The target is a HIT domain-containing protein from the Patescibacteria group. Its site combines a hydrophobic patch, formed by a short N-terminal helix and nearby strands and loops, with a more polar loop from later in the chain.

Target sequence: MENCIFCKIVKNQVHSLRVYEDEETIAFMELSPSAPGHVMVISKKHGKSIFDYEGKDLGVLMDTVSKVAKKQEKALNSDSITIGINHLEKKGVPHLHIHLIPRWENDKGGIIQSIVKNIPRQSREEIAEKIKKA

Starting design, a 67-residue helical minibinder: SEEEEEKRIAAQLRMLRGAFRNQMSKIRGMSPDEQPDFMADSEVQFIAGALQEAQQRMAAVRRRMAQ

Co-folded model of the target and the binder:
Amino acid sequence: MENCIFCKIVKNQVHSLRVYEDEETIAFMELSPSAPGHVMVISKKHGKSIFDYEGKDLGVLMDTVSKVAKKQEKALNSDSITIGINHLEKKGVPHLHIHLIPRWENDKGGIIQSIVKNIPRQSREEIAEKIKKA
Amino acid sequence: SEEEEEKRIAAQLRMLRGAFRNQMSKIRGMSPDEQPDFMADSEVQFIAGALQEAQQRMAAVRRRMAQ
């Protein structure tokens, strides 16, 4: 909170290019974008990850994501949007932020499942049971 | 006023410079057996971008004040 750069953006202590704001959330332009129109959506309440928010607060966040994605599609005429969270990332700002990255077929990017290549050696059934029992 | 805007940007620059130093110090402490890679840290990258933007805004304000 006190040392969080995104909390300072929420308080207008650091400049941001906001594309959406309501009582609980803001969306603003990424400063080092991966694509034209790359935006981040955050809660005005500080939390490091999805684990720090109640279900209704996560719902409000996703409602904002939906609204912003519609604005991006209309404004940019992109082919699709990659929406993602780097959950518990070690080298990122420790304030939950949802990336909304507009996509074009020729943007040389991949899809979410292609960013990791760690082919499992365990059976899917064994892993599924571990997750269910956790 | 332009003078009020200049003071706001100056305060932002001081805060951002402090945040940058704090994040740099944090990164040096995280990986004692590896060289720090400040460019791989997206928080450092964000703060650096914010500093550059604030510096550009300050230059613009000061140009307008100088006429």
């Amino acid at each position: 909170m006190e040392n969080c750069i995104f909390c300072k953006i929420v308080k207008n202590q650091v400049h941001s290019l906001r594309v959406y704001e309501d009582e609980e959330t803001i969306a603003f332009m990424e400063l080092s974008p991966s694509a034209p129109g790359h935006v981040m959506v955050i809660s005005k309440k500080h939390g490091k990850s999805i684990f720090d928010y109640e279900g209704k607060d996560l719902g409000v966040l996703m409602d904002t994501v939906s609204k912003v994605a519609k604005k991006q599609e209309k404004a940019l005429n992109s082919d699709s949007i990659t929406i993602g969270i780097n959950h518990l990332e070690k080298k990122g700002v420790p304030h939950l932020h949802i990336h909304l990255i507009p996509r074009w077929e020729n943007d040389k990017g991949g899809i979410i499942q292609s960013i990791v290549k760690n082919i499992p050696r365990q059976s899917r059934e064994e892993i599924a049971e571990k997750i269910k029992k956790a | 006023s332009e003078e009020e805007e200049e003071k706001r940007i100056a305060a932002q620059l001081r805060m951002l410079r402090g945040a940058f130093r704090n994040q740099m110090s944090k990164i040096r402490g995280m990986s004692p057996d590896e060289q720090p890679d400040f460019m791989a840290d997206s928080e450092v990258q964000f703060i650096a971008g914010a500093l550059q933007e604030a510096q550009q805004r300050m230059a613009a304000v000061r140009r307008r004040m100088a006429q």

At the start, binder F46 on helix 3 sits among target I5, F6, I9, F28, L31 and M40. On binder helix 1, Q12, M15 and L16 lie along target K8, Q13 and V14. Binder D41, S42 and E43 meet the target loop at K91 and V93, while binder E53 and R57 reach target H15. All structures and outcomes here are computed predictions, plausible but untested by experiment.

Each trial alters the baseline, meaning the best binder so far. Trial 1 is E53F, replacing a helix 3 glutamate that hydrogen-bonds to target H15. The replacement is predicted to be neutral and is not kept. The phenylalanine rests against target H15, L17 and L31, and the backbone of binder Q45 gains a hydrogen bond to target S32. These additions may simply offset the lost bond.

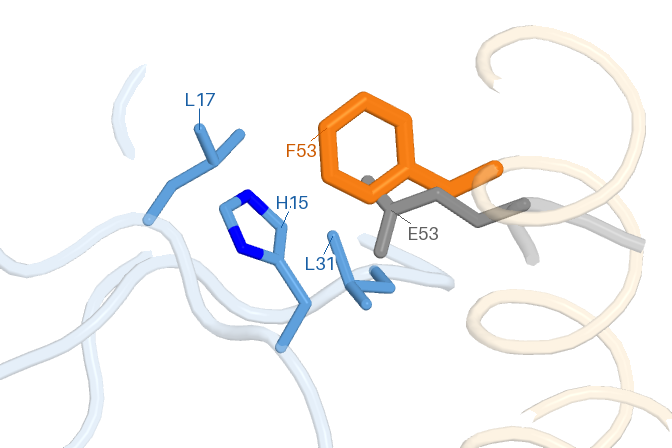
E53F beside target H15, L17 and L31, with the old side chain in gray, the new one in orange and target residues in blue. Dashes in these pictures mark polar contacts in a single prediction; the text goes by what most predictions agree on, which may be fewer bonds.

Trial 2, R57A, shortens the helix 3 arginine that leans on target H15. Predicted affinity falls, so R57 stays. The variant cannot be placed reliably on the target, but alanine is presumably too short to cover the histidine ring as arginine does.

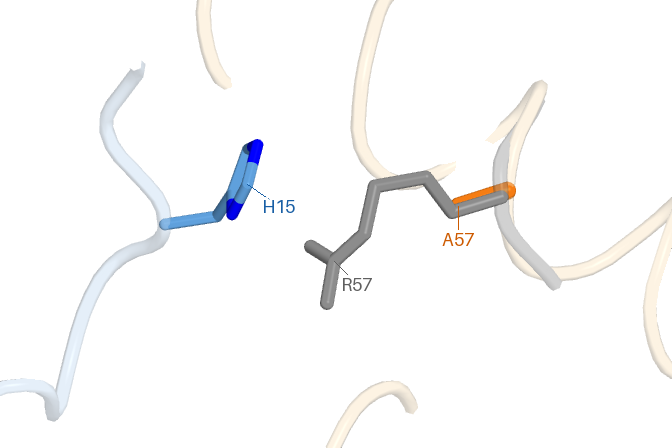
R57A near target H15.

In trial 3, A50S adds a hydroxyl to a helix 3 alanine that only grazes target V14 and L31. Predicted affinity is essentially unchanged, as is the baseline. Serine touches the same pair just as lightly. Elsewhere, binder E43 gains a backbone hydrogen bond with target K91, and binder F46 loses contact with target M40. Either small side chain seems to fit here.

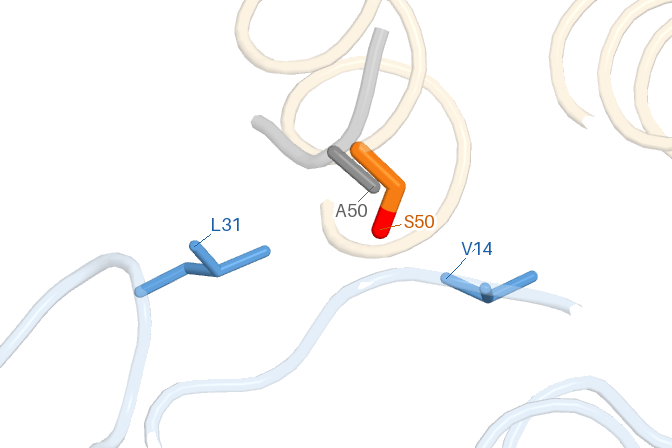
A50S with target V14 and L31.

Trial 4 is M15V on helix 1, where methionine lies across target K8 and Q13. Predicted affinity rises sharply, and M15V enters the baseline. Valine keeps only the contact with K8. Binder I47 now meets target I5, while binder Q12 leaves target Q13. A compact nonpolar group may cover the aliphatic stem of the lysine while letting the binder settle closer to the target helix.

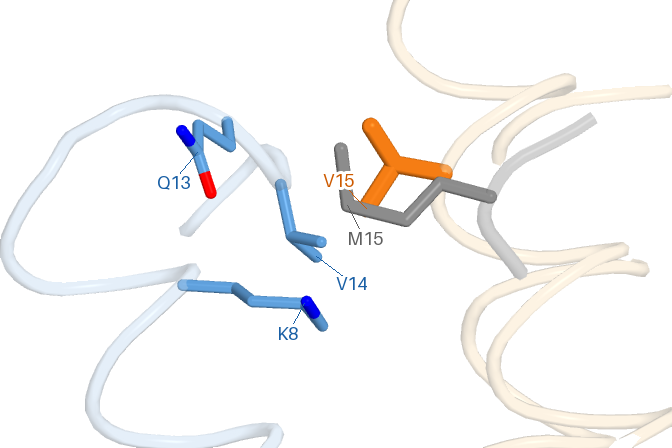
M15V with target K8, Q13 and V14.

Trial 5, Q12Y/V15H, changes two helix 1 residues: the glutamine now resting on target H15 and the valine against target K8. The pair is far inferior by the score and is dropped. No dependable pose emerges. Both replacements bring rings to the same helix face and could crowd it, though this trial cannot separate their effects.

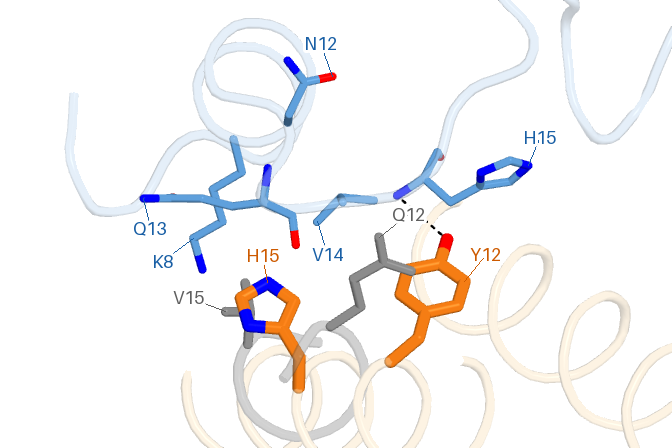
Q12Y/V15H with target K8, N12, Q13, V14 and H15.

Trial 6 makes Q12Y alone, again replacing the glutamine beside target H15. It is expected to reduce affinity greatly, so Q12 remains. The binding geometry is again uncertain, and a poor fit of the rigid ring is only a guess. Tyrosine suffices for a large predicted loss, which leaves the effect of histidine at binder position 15 unresolved.

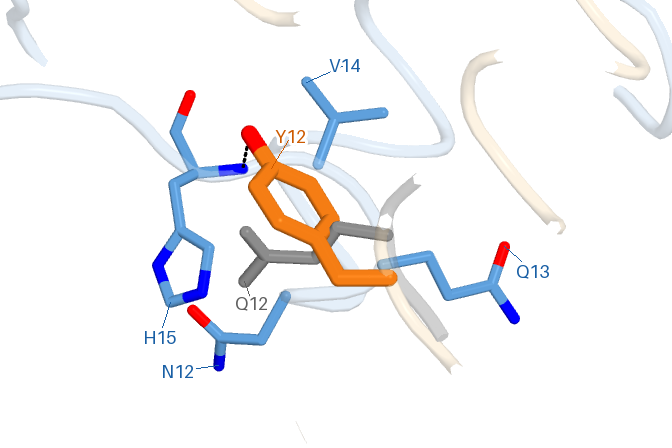
Q12Y with target N12, Q13, V14 and H15.

In trial 7, E53K reverses the charge of a helix 3 residue that now only brushes target H15 and L31. Predicted affinity holds about level, and the baseline keeps E53. The lysine lies against target L31. Binder S42 loses its hydrogen bonds to target K91, while binder D41 gains one to the backbone of target G92. With phenylalanine also tolerated earlier, position 53 appears to have little chemical preference.

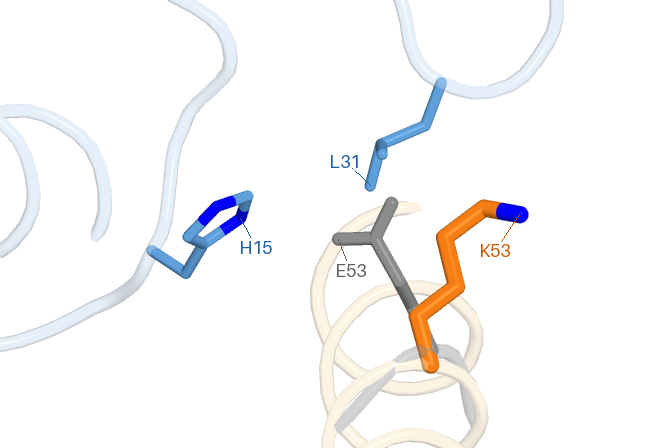
E53K with target H15 and L31.

Trial 8, V15S, puts a small polar residue in place of the helix 1 valine touching target K8. The replacement is predicted to be deleterious and is set aside. Serine hydrogen-bonds to that lysine, and binder Q12 regains contact with target Q13. Such a bond competes with water and probably fails to repay the lost nonpolar contact, so small size alone does not seem to explain valine's advantage.

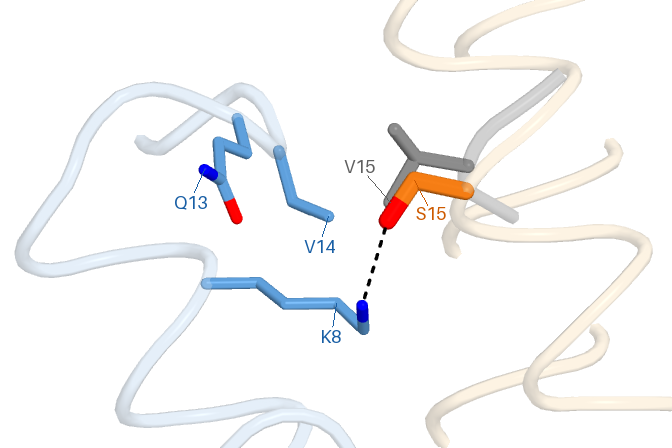
V15S with target K8, Q13 and V14.

Trial 9 is D41G, in the binder loop before helix 3, where aspartate rests against target K91. The variant is far superior by the score and becomes the baseline. Glycine hardly contacts the lysine, but neighboring binder S42 trades its side-chain hydrogen bond to the K91 backbone for one to target E89. Glycine's conformational freedom may allow a better fit between the loops, and removing a negative charge near target E89 could also help.

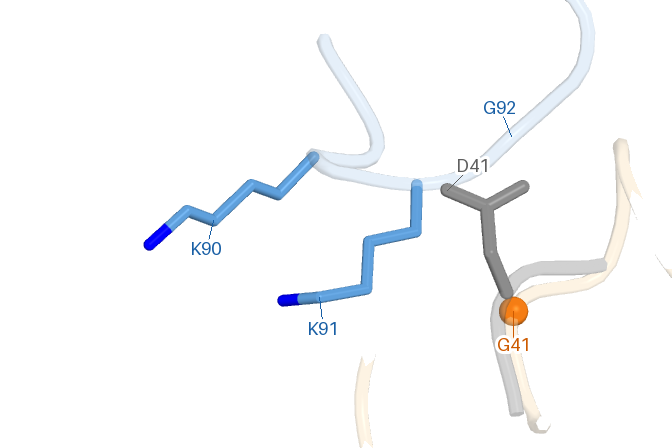
D41G with target K90, K91 and G92.

In trial 10, D37L replaces a helix 2 aspartate at the fringe of target K91. The change is predicted to be neutral and is not carried forward. Leucine makes equally faint contact, suggesting that this position is too peripheral for its charge to matter much.

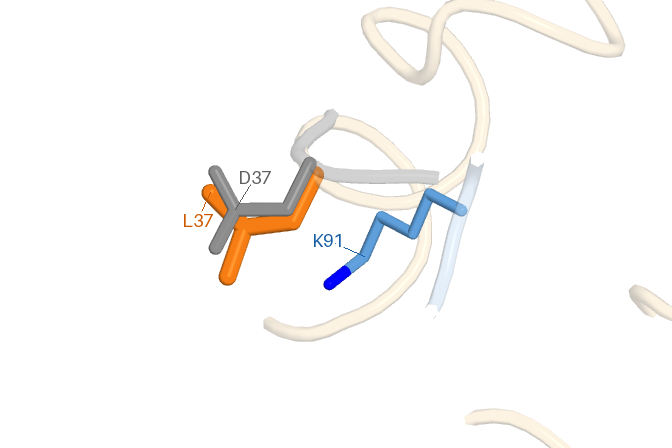
D37L near target K91.

Trial 11 is A50W/R57H on helix 3, where the alanine skims target L31 and the arginine lies on target H15. Predicted affinity decreases steeply, and neither replacement is kept. Tryptophan reaches target I9, V14 and L31, but the new histidine finds no lasting partner, and binder F46 loses target L31. Binder Q12 gains contact with target V14 and a hydrogen bond to the target H15 backbone, and binder F38 meets target K91. The indole may displace F46, or losing the arginine may cost as it does in trial 2; the two cannot be disentangled.

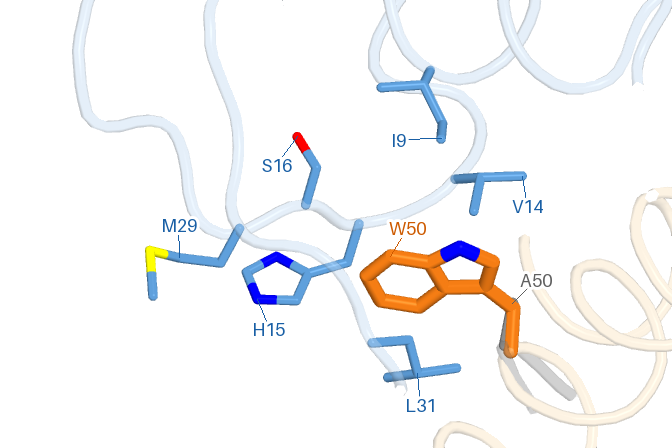
A50W with target I9, V14, H15, S16, M29 and L31.

Trial 12, E2L/N22E, alters helix 1 at a glutamate with no stable target contact and an asparagine that lightly touches target N3. The pair is expected to reduce affinity, so the baseline stands. Neither new residue engages the target consistently. Binder S42 loses its hydrogen bonds to target E89 and K91, and binder E43 exchanges contact with target G92 for P94. This shift along the loop may underlie the loss, but cannot be assigned to either replacement.

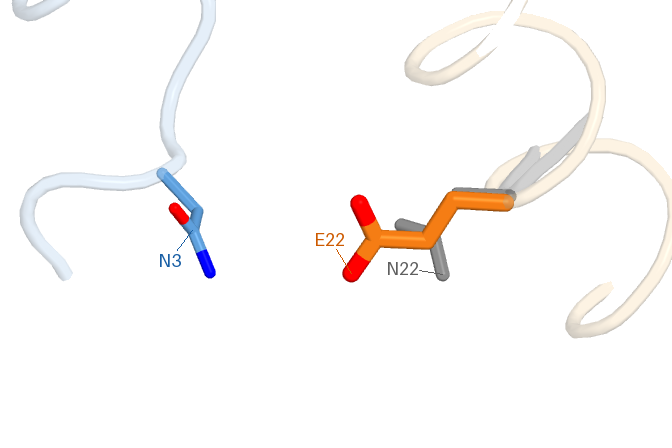
N22E near target N3.

Trial 13 is A19L/I27M, at two helix 1 positions that make no persistent contact with the target. Predicted affinity increases, and both replacements join the baseline. Leucine reaches target N3 and I5, whereas methionine stays out of the interface. Wider nonpolar coverage of target I5 is the likeliest explanation, although neither replacement is tested alone.

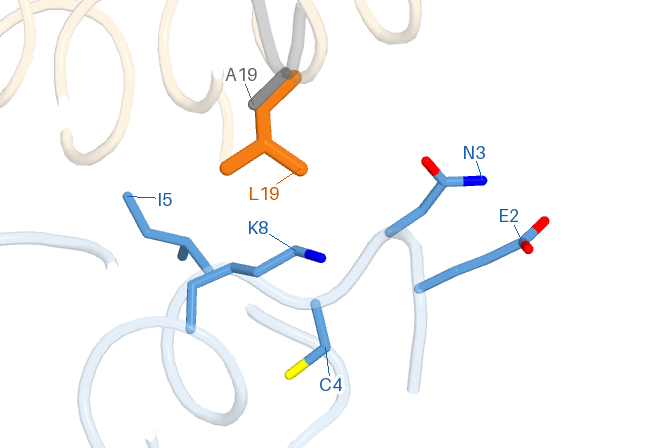
A19L with target E2, N3, C4, I5 and K8.

In trial 14, L16Y enlarges the helix 1 leucine seated against target V14. It is predicted to be strongly deleterious, and L16 is retained. Tyrosine touches target I5 as well as V14. Binder V15 and N22 pick up target V14 and N3, respectively, while binder F46 loses target M40. The bulky ring and its hydroxyl may fit poorly in this nonpolar space despite the added contacts.

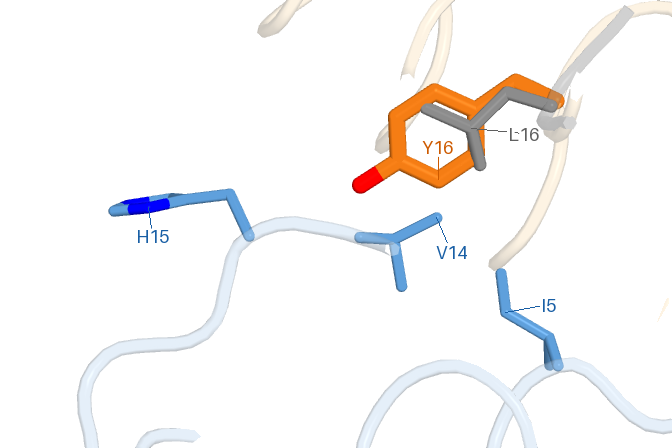
L16Y with target I5, V14 and H15.

Trial 15 is V15M/E43L. The valine contacts target K8, and the glutamate, early in helix 3, lies on target G92 and V93 with a backbone hydrogen bond to K91. The combination is inferior by the score and is discarded. Leucine preserves the glutamate's contacts and adds target P94, while methionine again spans target K8 and Q13. Binder L19 gains target K8, and binder F46 loses target M40. Trial 4 makes the return of methionine the likely cost, leaving the effect of E43L unknown.

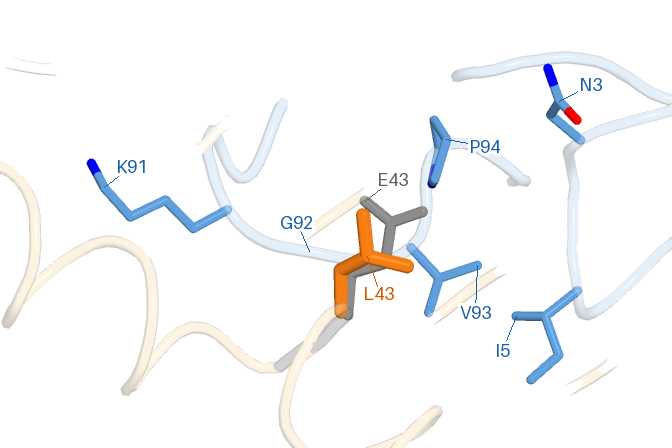
E43L with target N3, I5, K91, G92, V93 and P94.

Trial 16, F38H, replaces a helix 2 phenylalanine in marginal contact with target K91. Predicted affinity falls, so F38 stays. Histidine holds no regular contact with the target. As in trial 12, binder S42 loses its hydrogen bonds to target E89 and K91, and binder E43 moves from target G92 toward P94. The phenylalanine may act indirectly, supporting the turn that presents these binder residues.

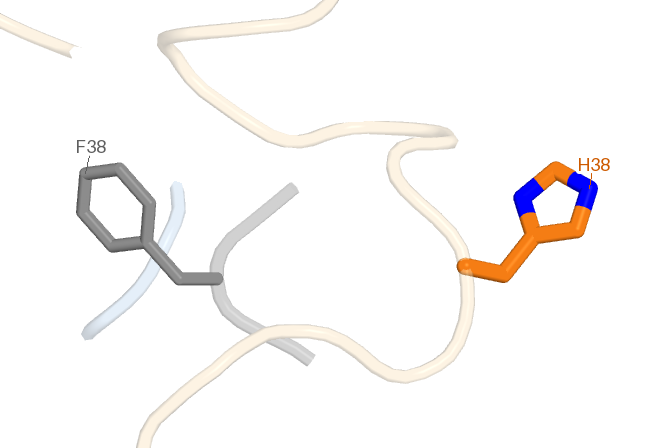
F38H, with the old binder superimposed on the new pose and no target residue near enough to draw.

The best design is the one from trial 13, carrying M15V/A19L/I27M/D41G. It is far superior to the start by the score, and its interface is predicted with confidence.

Final sequence: SEEEEEKRIAAQLRVLRGLFRNQMSKMRGMSPDEQPDFMAGSEVQFIAGALQEAQQRMAAVRRRMAQ

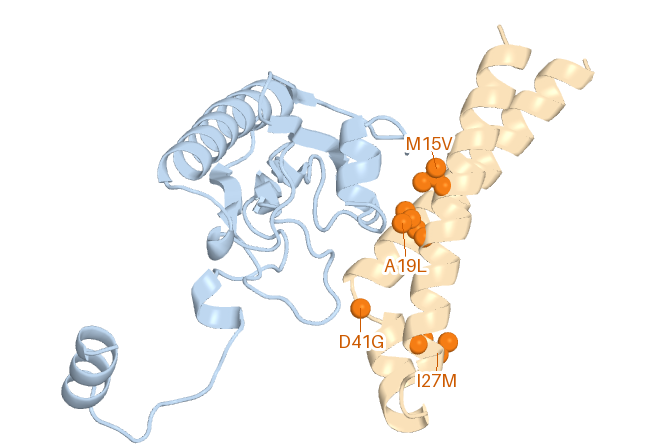
The final complex, with the target in pale blue, the binder in pale orange and the side chains that differ from the start as orange spheres.

The predictions favor a binder that covers the target's hydrophobic patch with closely fitting nonpolar side chains. Binder F46 is central, against target I5, F6, I9, L31 and M40, with binder I47 also on I5, although neither is varied. On helix 1, they favor valine over methionine or serine at position 15, facing target K8, and leucine at 16, on target V14. Leucine at 19, introduced together with methionine at 27, extends this surface to target N3 and I5. Around target H15, the preferred binder residues are glutamine at 12 and a long arginine at 57.

At the target loop from E89 to V93, the predictions favor glycine at binder position 41, hydrogen bonds from binder S42 and the E43 backbone, and phenylalanine at 38. Binder positions 37 and 53 tolerate the replacements tried, and 50 accepts alanine or serine. The changes to avoid, as modelled, are tyrosine at 12 or 16, alanine at 57, histidine at 38, and the pairs A50W/R57H, E2L/N22E and V15M/E43L. Against this target, fit appears to count for more than added bulk or extra contacts.